The target was holo-[acyl-carrier-protein] synthase from Gloeobacterales: MAGQTFLHRIGTDLVHIPRIEGMLERYGKQFLNRVYTEGEQHYCLASKPHRANRLAGRWAAKEAVTKALGTGWRGVGYRDIEVVRLASGEPTICLNGRAVLLVERFGRLDWQVSFSHDREYAVATVSVIGFF

The starting design was a minibinder of 94 residues: GKKKSKLKKDLLELLDEIEDDEDLSELDKFYPDERKAAKKELKSYLKNLEISDDEDIDIDDFSDETYDHMSPGSSFFVFQAFLDLKTKLKKKNQ

Here is the predicted structure of the unmutated complex.
């Protein structure tokens, strides 16, 4: 443990769910495919009454990840920051594509994500722990 | 993919055509100053973008590059503008 630098960061973001509903209504699959992975779409669209809050939560999580890292997007796309569900049903963060380059100087990163929504707002909070 | 200079030109033309009216939903009207500010910021960024040679890039890659240079509050407008551009380009190919 001597000589390692500890990383412990938090990010949060709040999304107005009707904005997601509006994007979905106007652009449909074009919006979904630009922002969400196939796995995210499968989960979020599985329940019609919950689809907008689930999509809004995933958007908020992607924004929260960039805030936790503090690097900005640096050419990373929204699909490169993926919310995945473990077998337990617990959500976590998976970085893919260009997003891997943002964190390549770190060793293993451990992400946690938590979601909530109330009325017209969805929130996501992420934390990341790691060494470099 | 498309040339970076062509994508810039097409997006600037689109921004001149976009109405300032709220056209996504009734609730989007709660953010009219945000949309106006994001449009001005995006237009200024694109006009100041230097293109020294033709680059062949994907629209989504260009969008990601553009988004990285925008204020955090511009997210929805940037995605809207590029999705509108993709729709217009599809119509031209028909």
């Amino acid at each position: 443990m001597a000589g390692q630098t500890f990383l412990h960061r938090i990010g949060t973001d709040l999304v107005h769910i009707p904005r997601i509903e509006g994007m979905l209504e106007r652009y449909g699959k074009q919006f979904l495919n630009r922002v969400y992975t196939e796995g995210e779409q499968h989960y979020c669209l599985a329940s019609k009454p919950h689809r907008a809050n689930r999509l809004a939560g995933r958007w908020a999580a992607k924004e929260a990840v960039t805030k936790a890292l503090g690097t900005g997007w640096r050419g990373v796309g929204y699909r490169d920051i993926e919310v995945v569900r473990l077998a337990s049903g617990e959500p976590t963060i998976c970085l893919n594509g260009r997003a891997v380059l943002l964190v390549e100087r770190f060793g293993r990163l451990d992400w946690q994500v938590s979601f909530s929504h109330d009325r017209e707002y969805a929130v996501a909070t992420v934390s990341v722990i790691g060494f470099f | 993919g498309k040339k970076k200079s062509k994508l810039k030109k097409d997006l600037l033309e689109l921004l001149d055509e976009i109405e300032d009216d709220e056209d996504l939903s009734e609730l989007d009207k709660f953010y009219p100053d945000e949309r106006k500010a994001a449009k001005k910021e995006l237009k200024s960024y694109l006009k100041n973008l230097e293109i020294s040679d033709d680059e062949d890039i994907d629209i989504d890659d260009f969008s990601d590059e553009t988004y990285d240079h925008m204020s955090p509050g511009s997210s929805f407008f940037v995605f809207q503008a590029f999705l509108d551009l993709k729709t217009k380009l599809k119509k031209k190919n028909q």

The site lay mostly on the target's helices. Met23, Phe31, Val35 and Trp59 formed a hydrophobic patch, accompanied by Tyr27 and Tyr78, the positively charged Arg19, Arg26, Arg34 and Arg98, and the acidic Glu63. A strand contributed His16, and a glycine-rich loop carried Trp73. All structures and binding outcomes here were computed rather than measured.

The first design carried p.Asp84Leu, in the binder's fifth helix, and its predicted hold on the target loosened sharply. Asp84 had formed a salt bridge with the target's Arg26 and had both hydrogen-bonded to and rested against its Tyr27. With leucine, no reliable pose emerged. Leucine could make neither polar bond, but its greasy bulk at a polar edge may have been the real difficulty. Aspartate stayed.

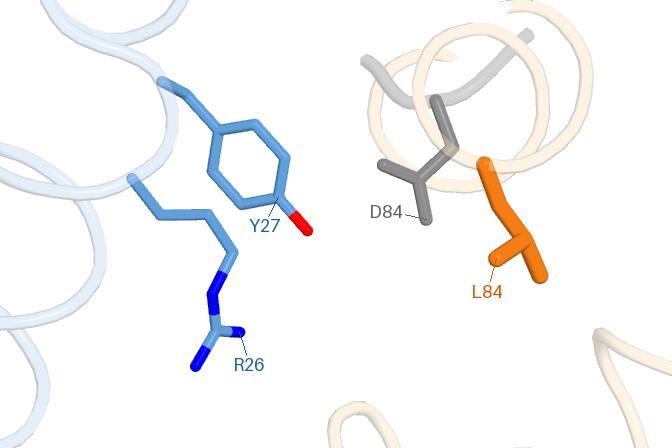
The p.Asp84Leu edit beside target Arg26 and Tyr27, with the old side chain in gray, the new one in orange and target residues in blue. Each close-up shows one of several predicted models, with close polar atoms joined by dashes; the text counts only contacts that most of the models share.

For p.Lys86Leu, on the same helix, the computed verdict was detrimental. Lys86 had only grazed the target's Gln30, yet the variant could not be placed with confidence. So faint a contact did not explain the loss, and the starting design remained the best so far.

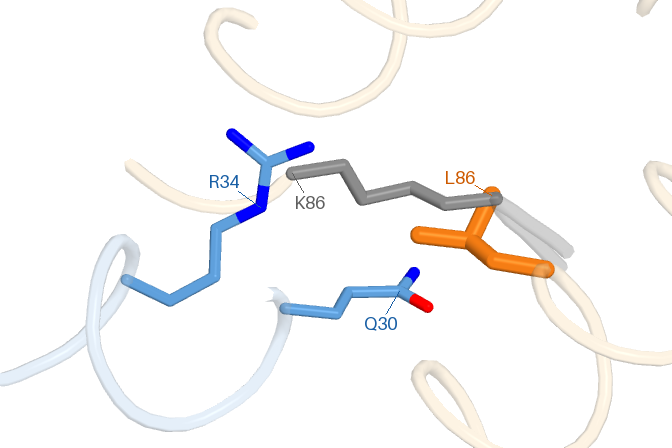
The p.Lys86Leu edit with target Gln30 and Arg34.

With p.Asp64Ser in the fourth helix, modelling suggested that binding would be badly compromised. Asp64 had paired with the target's Arg34 and lain against its Gly75, Val76 and Gly77, whereas the serine variant had no dependable pose. Serine, shorter and uncharged, was probably a poor partner for the arginine. The edit was dropped.

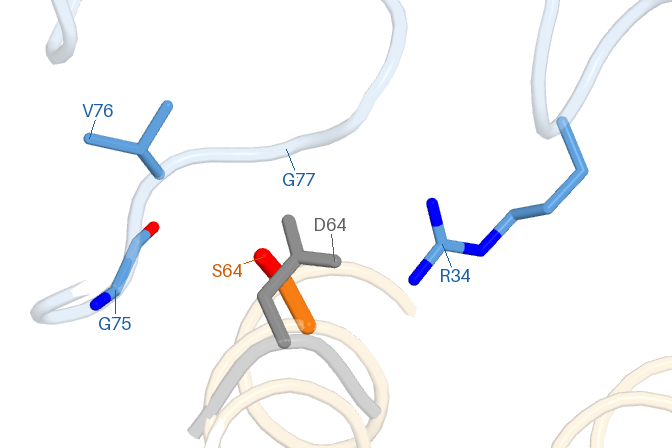
The p.Asp64Ser variant overlaid on the earlier pose, with target Arg34, Gly75, Val76 and Gly77.

A design combining p.Asp23Glu, in a loop, with p.Leu83Ser, in the fifth helix, gave a large loss of predicted affinity and was set aside. The binder's Asp23 had hydrogen-bonded to target Arg26 through backbone, while its Leu83 had nestled against target Tyr27, Gln30, Phe31 and Arg34. The new binding geometry was uncertain. Removing leucine from two aromatic neighbors seemed the likelier cause, although neither edit was tested alone.

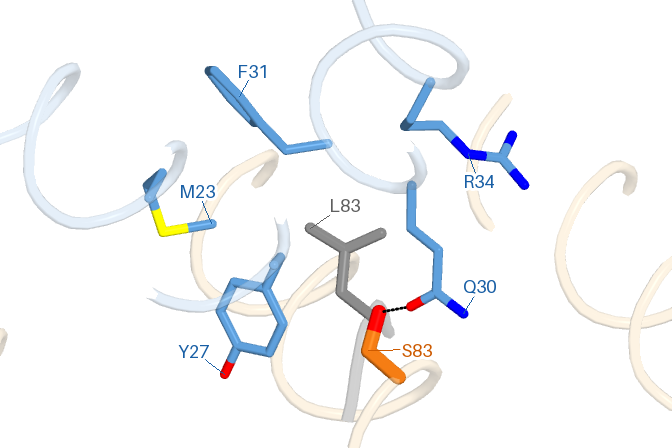
The p.Leu83Ser edit with target Met23, Tyr27, Gln30, Phe31 and Arg34.

In the starting binder, the fifth-helix edit p.Gln80Asn greatly reduced predicted binding. Gln80 had leaned on the target's Met23 and Tyr27, and the variant found no convincing pose. Asparagine holds the same amide one carbon closer to the backbone, where it may have fitted awkwardly or unsettled the helix. Glutamine was retained.

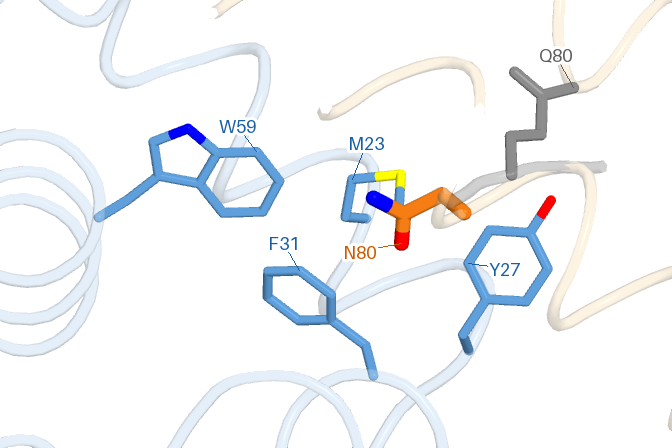
The p.Gln80Asn variant overlaid on the earlier pose, with target Met23, Tyr27, Phe31 and Trp59.

With p.Leu27Glu in the second helix and p.Tyr67Met in the fourth, the binder's modelled hold tightened. Leu27 had hardly reached the target's Pro18, but glutamate lay against Pro18 and Arg19 and hydrogen-bonded to His16, plausibly suiting this polar, positive corner. Met67 only brushed target Trp73 and Tyr78, against which the tyrosine had packed.

Elsewhere, binder Asp68 replaced Asp61 as the salt-bridge partner of target Arg98, binder Ser75 gained a hydrogen bond to target Tyr78, and binder Tyr31 let go of target His16. Neither edit could take sole credit, and both were carried forward in the best design so far.

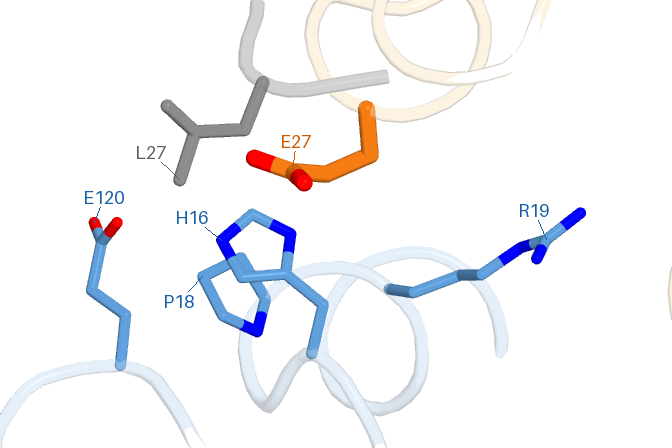
The p.Leu27Glu edit with target His16, Pro18, Arg19 and Glu120.

The next design added p.Phe30Asp and p.Phe76Asp, and the computed verdict was strongly detrimental. Phe30, in the binder's second helix, had rested on target His16, and Phe76, in the fifth, had covered target Arg19, Met23 and Trp59. No trustworthy pose remained. Burying a charge against methionine and tryptophan would probably be costly even with an arginine nearby, but the two effects could not be separated. Both rings were kept.

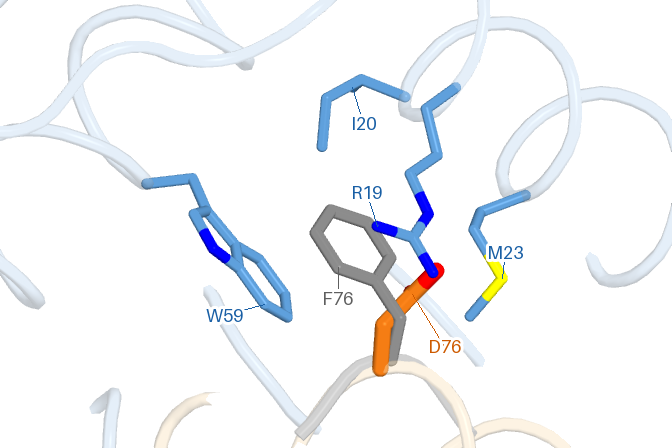
The p.Phe76Asp edit overlaid on the earlier pose, with target Arg19, Ile20, Met23 and Trp59.

With p.Phe79Leu in the fifth helix, the prediction was that binding would improve. Phenylalanine had contacted the target's Arg34, Val35, Trp59 and Tyr78. Leucine gave up Tyr78, kept the others and added Met23 and Phe31, while binder Met67 settled against target Trp73. The smaller, nonplanar side chain apparently matched the hydrophobic patch better. This became the best design so far.

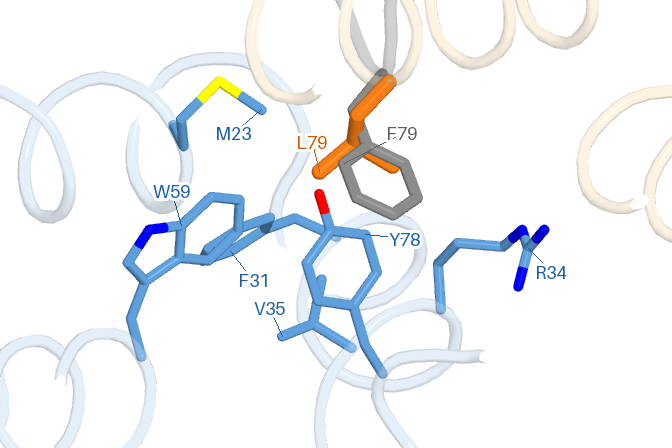
The p.Phe79Leu edit with target Met23, Phe31, Arg34, Val35, Trp59 and Tyr78.

Pairing p.Pro72Ile with p.Leu79Val, both in the fifth helix, brought a steep loss of predicted affinity. The binder's Pro72 had just skimmed target Gly72, while its Leu79 had sat in the hydrophobic patch, and the variant had no well-defined placement. Valine may have been too short to fill that space, or losing proline may have altered the local backbone. Neither edit was kept.

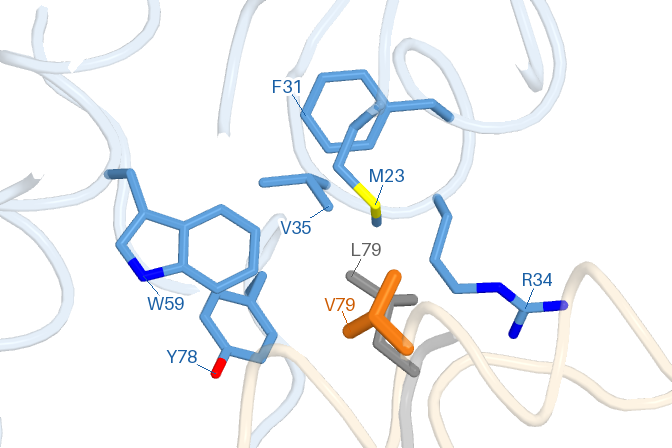
The p.Leu79Val edit with target Met23, Phe31, Arg34, Val35, Trp59 and Tyr78.

In the binder's third helix, p.Glu34Tyr severely reduced modelled binding. Glu34 had made a salt bridge with target Arg19, whereas tyrosine found no lasting contact. The binder's Glu27 and Tyr31 also came away from that arginine, and its Met67 from target Trp73, although its Phe76 gained target Ile20. The charge pair may have held Arg19 in position for its other partners. Glutamate stayed.

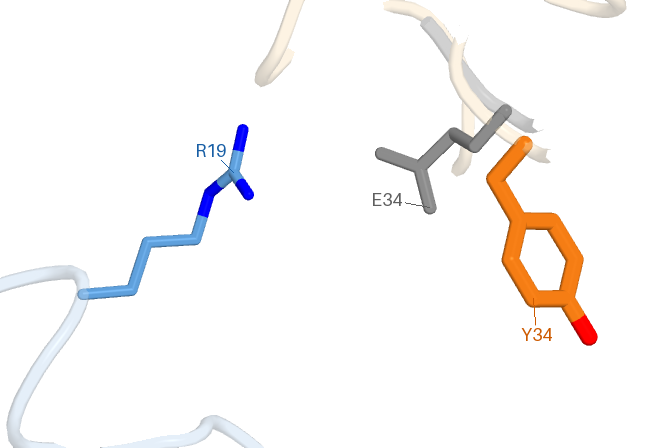
The p.Glu34Tyr edit with target Arg19.

With p.Asp68Asn in the fourth helix and p.Lys86Asn in the fifth, the predicted hold was about unchanged. Asn68 kept the hydrogen bond to the backbone of target Gly75, lost the salt bridge to Arg98 and picked up Trp73. Asn86, like lysine, scarcely met target Gln30. Binder Met67 lost its packing against Trp73, while binder Phe76 reached target Ile20. These exchanges may have balanced out, and the best design so far stood.

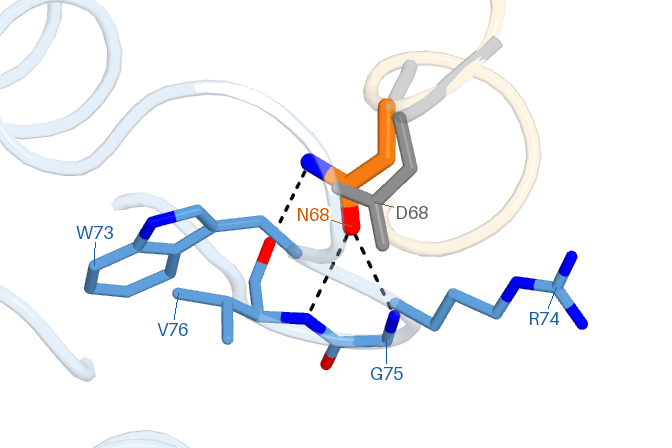
The p.Asp68Asn edit, with the old binder overlaid on the new pose, beside target Trp73, Arg74, Gly75 and Val76.

For p.Glu27Ile in the second helix, the computed effect was inconsequential. Glutamate had lain against target Arg19; isoleucine made no consistent contact, but binder Tyr31 regained target His16. Position 27 therefore did not appear to need a charge, a reason for caution in crediting the earlier paired gain to glutamate. The edit was not adopted.

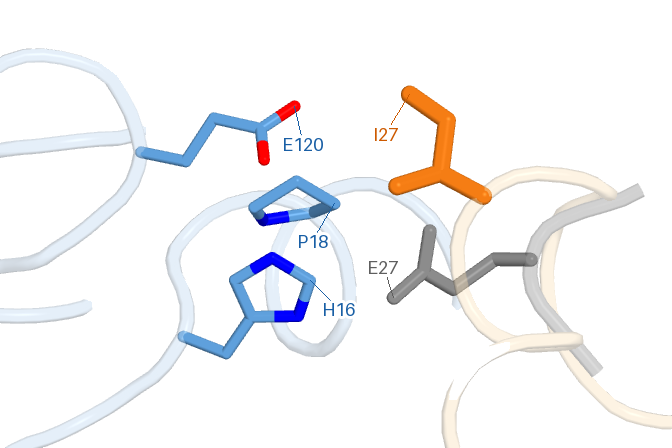
The p.Glu27Ile edit, with the old binder overlaid on the new pose, beside target His16, Pro18 and Glu120.

With p.Ser63His in the fourth helix, binding was expected to improve. Serine had hydrogen-bonded to target Arg34, and histidine preserved that bond while also pressing against the arginine. Binder Ser75 gained contact with target Trp73 as well. The ring probably helped by adding surface without sacrificing the polar interaction, and this became the best design so far.

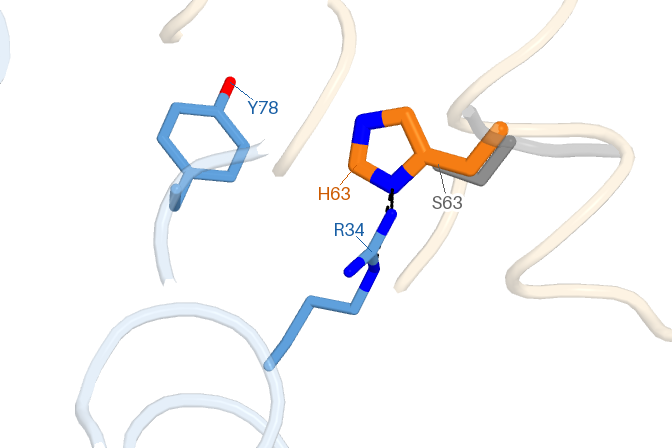
The p.Ser63His edit with target Arg34 and Tyr78.

The p.Asp84Ala design, edited in the fifth helix, came out roughly level in predicted affinity. Alanine lost the salt bridge to target Arg26 and the hydrogen bond to Tyr27, which it now touched only lightly. A new backbone hydrogen bond between binder Leu24 and target Arg26 may have compensated. Aspartate's bonds thus looked dispensable, suggesting that leucine's bulk had been the earlier problem, though the binder had changed in between. Asp84 remained.

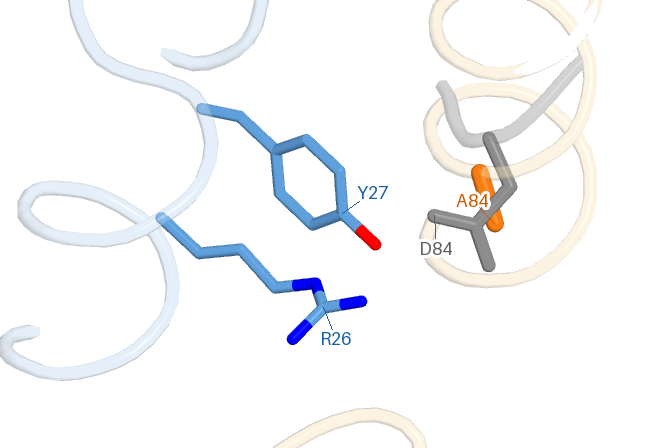
The p.Asp84Ala edit with target Arg26 and Tyr27.

On the same helix, p.Gln80Ser left computed binding much as it was. Glutamine had rested on target Met23, while serine lay against target Tyr27 and made a backbone hydrogen bond with it. Binder Ser75 lost its contacts with target Trp73 and Tyr78. Shortening alone was therefore unlikely to explain the asparagine result, although the two edits were made in different backgrounds. Glutamine stayed.

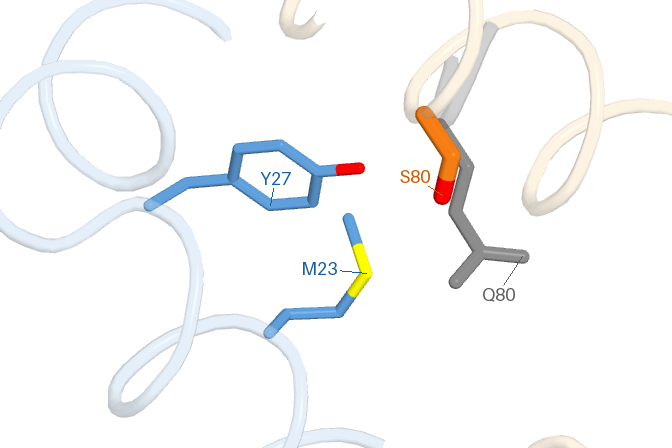
The p.Gln80Ser edit with target Met23 and Tyr27.

With p.Ser75Phe, also in the fifth helix, the predicted hold loosened greatly. Serine had hydrogen-bonded to target Glu63, touched Trp73 and made a backbone hydrogen bond with Tyr78. Phenylalanine instead leaned on target Trp59 and Tyr78. The binder's Asp64 and Asp68 both lost salt bridges to target Arg98, and its Asp60 stopped packing against target Arg34. The large ring probably displaced the neighboring helix as well as depriving Glu63 of a partner, and the edit was dropped.

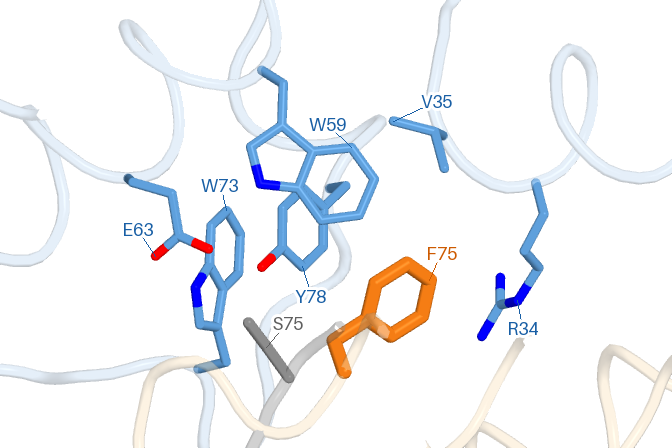
The p.Ser75Phe edit with target Arg34, Val35, Trp59, Glu63, Trp73 and Tyr78.

The best design overall combined p.Leu27Glu, p.Ser63His, p.Tyr67Met and p.Phe79Leu. It ranked far above the start, with a confidently predicted interface.

Its sequence was: GKKKSKLKKDLLELLDEIEDDEDLSEEDKFYPDERKAAKKELKSYLKNLEISDDEDIDIDDFHDETMDHMSPGSSFFVLQAFLDLKTKLKKKNQ

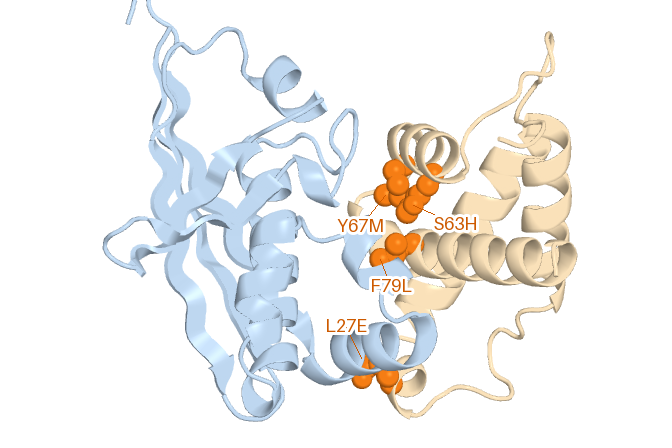
The whole final complex, with the target in pale blue, the binder in pale orange and side chains that differ from the start as orange spheres.

Against this target, the predictions favored a helix laying hydrophobic side chains across the target's Met23, Phe31, Val35 and Trp59. The binder's Phe76, Leu79 and Leu83 did that job, with leucine preferred to phenylalanine at 79. Around this core they favored acids facing arginines: binder Glu34 for target Arg19, and binder Asp64, supported by Asp60 and Asp68, for target Arg34 and Arg98. Binder position 63 did better with histidine, which could both pack and hydrogen-bond, and position 75 with a small hydrogen-bond donor for target Glu63.

The predictions argued against removing the binder's acids at 34 and 64, and against phenylalanine at 75, asparagine at 80 or leucine at 84 or 86. Designs with polar residues at 76 or 83, or valine at 79, also fared poorly, though each carried a second edit. There was more freedom for isoleucine at 27, serine at 80, alanine at 84 and asparagines together at 68 and 86, all of which left predicted binding about the same.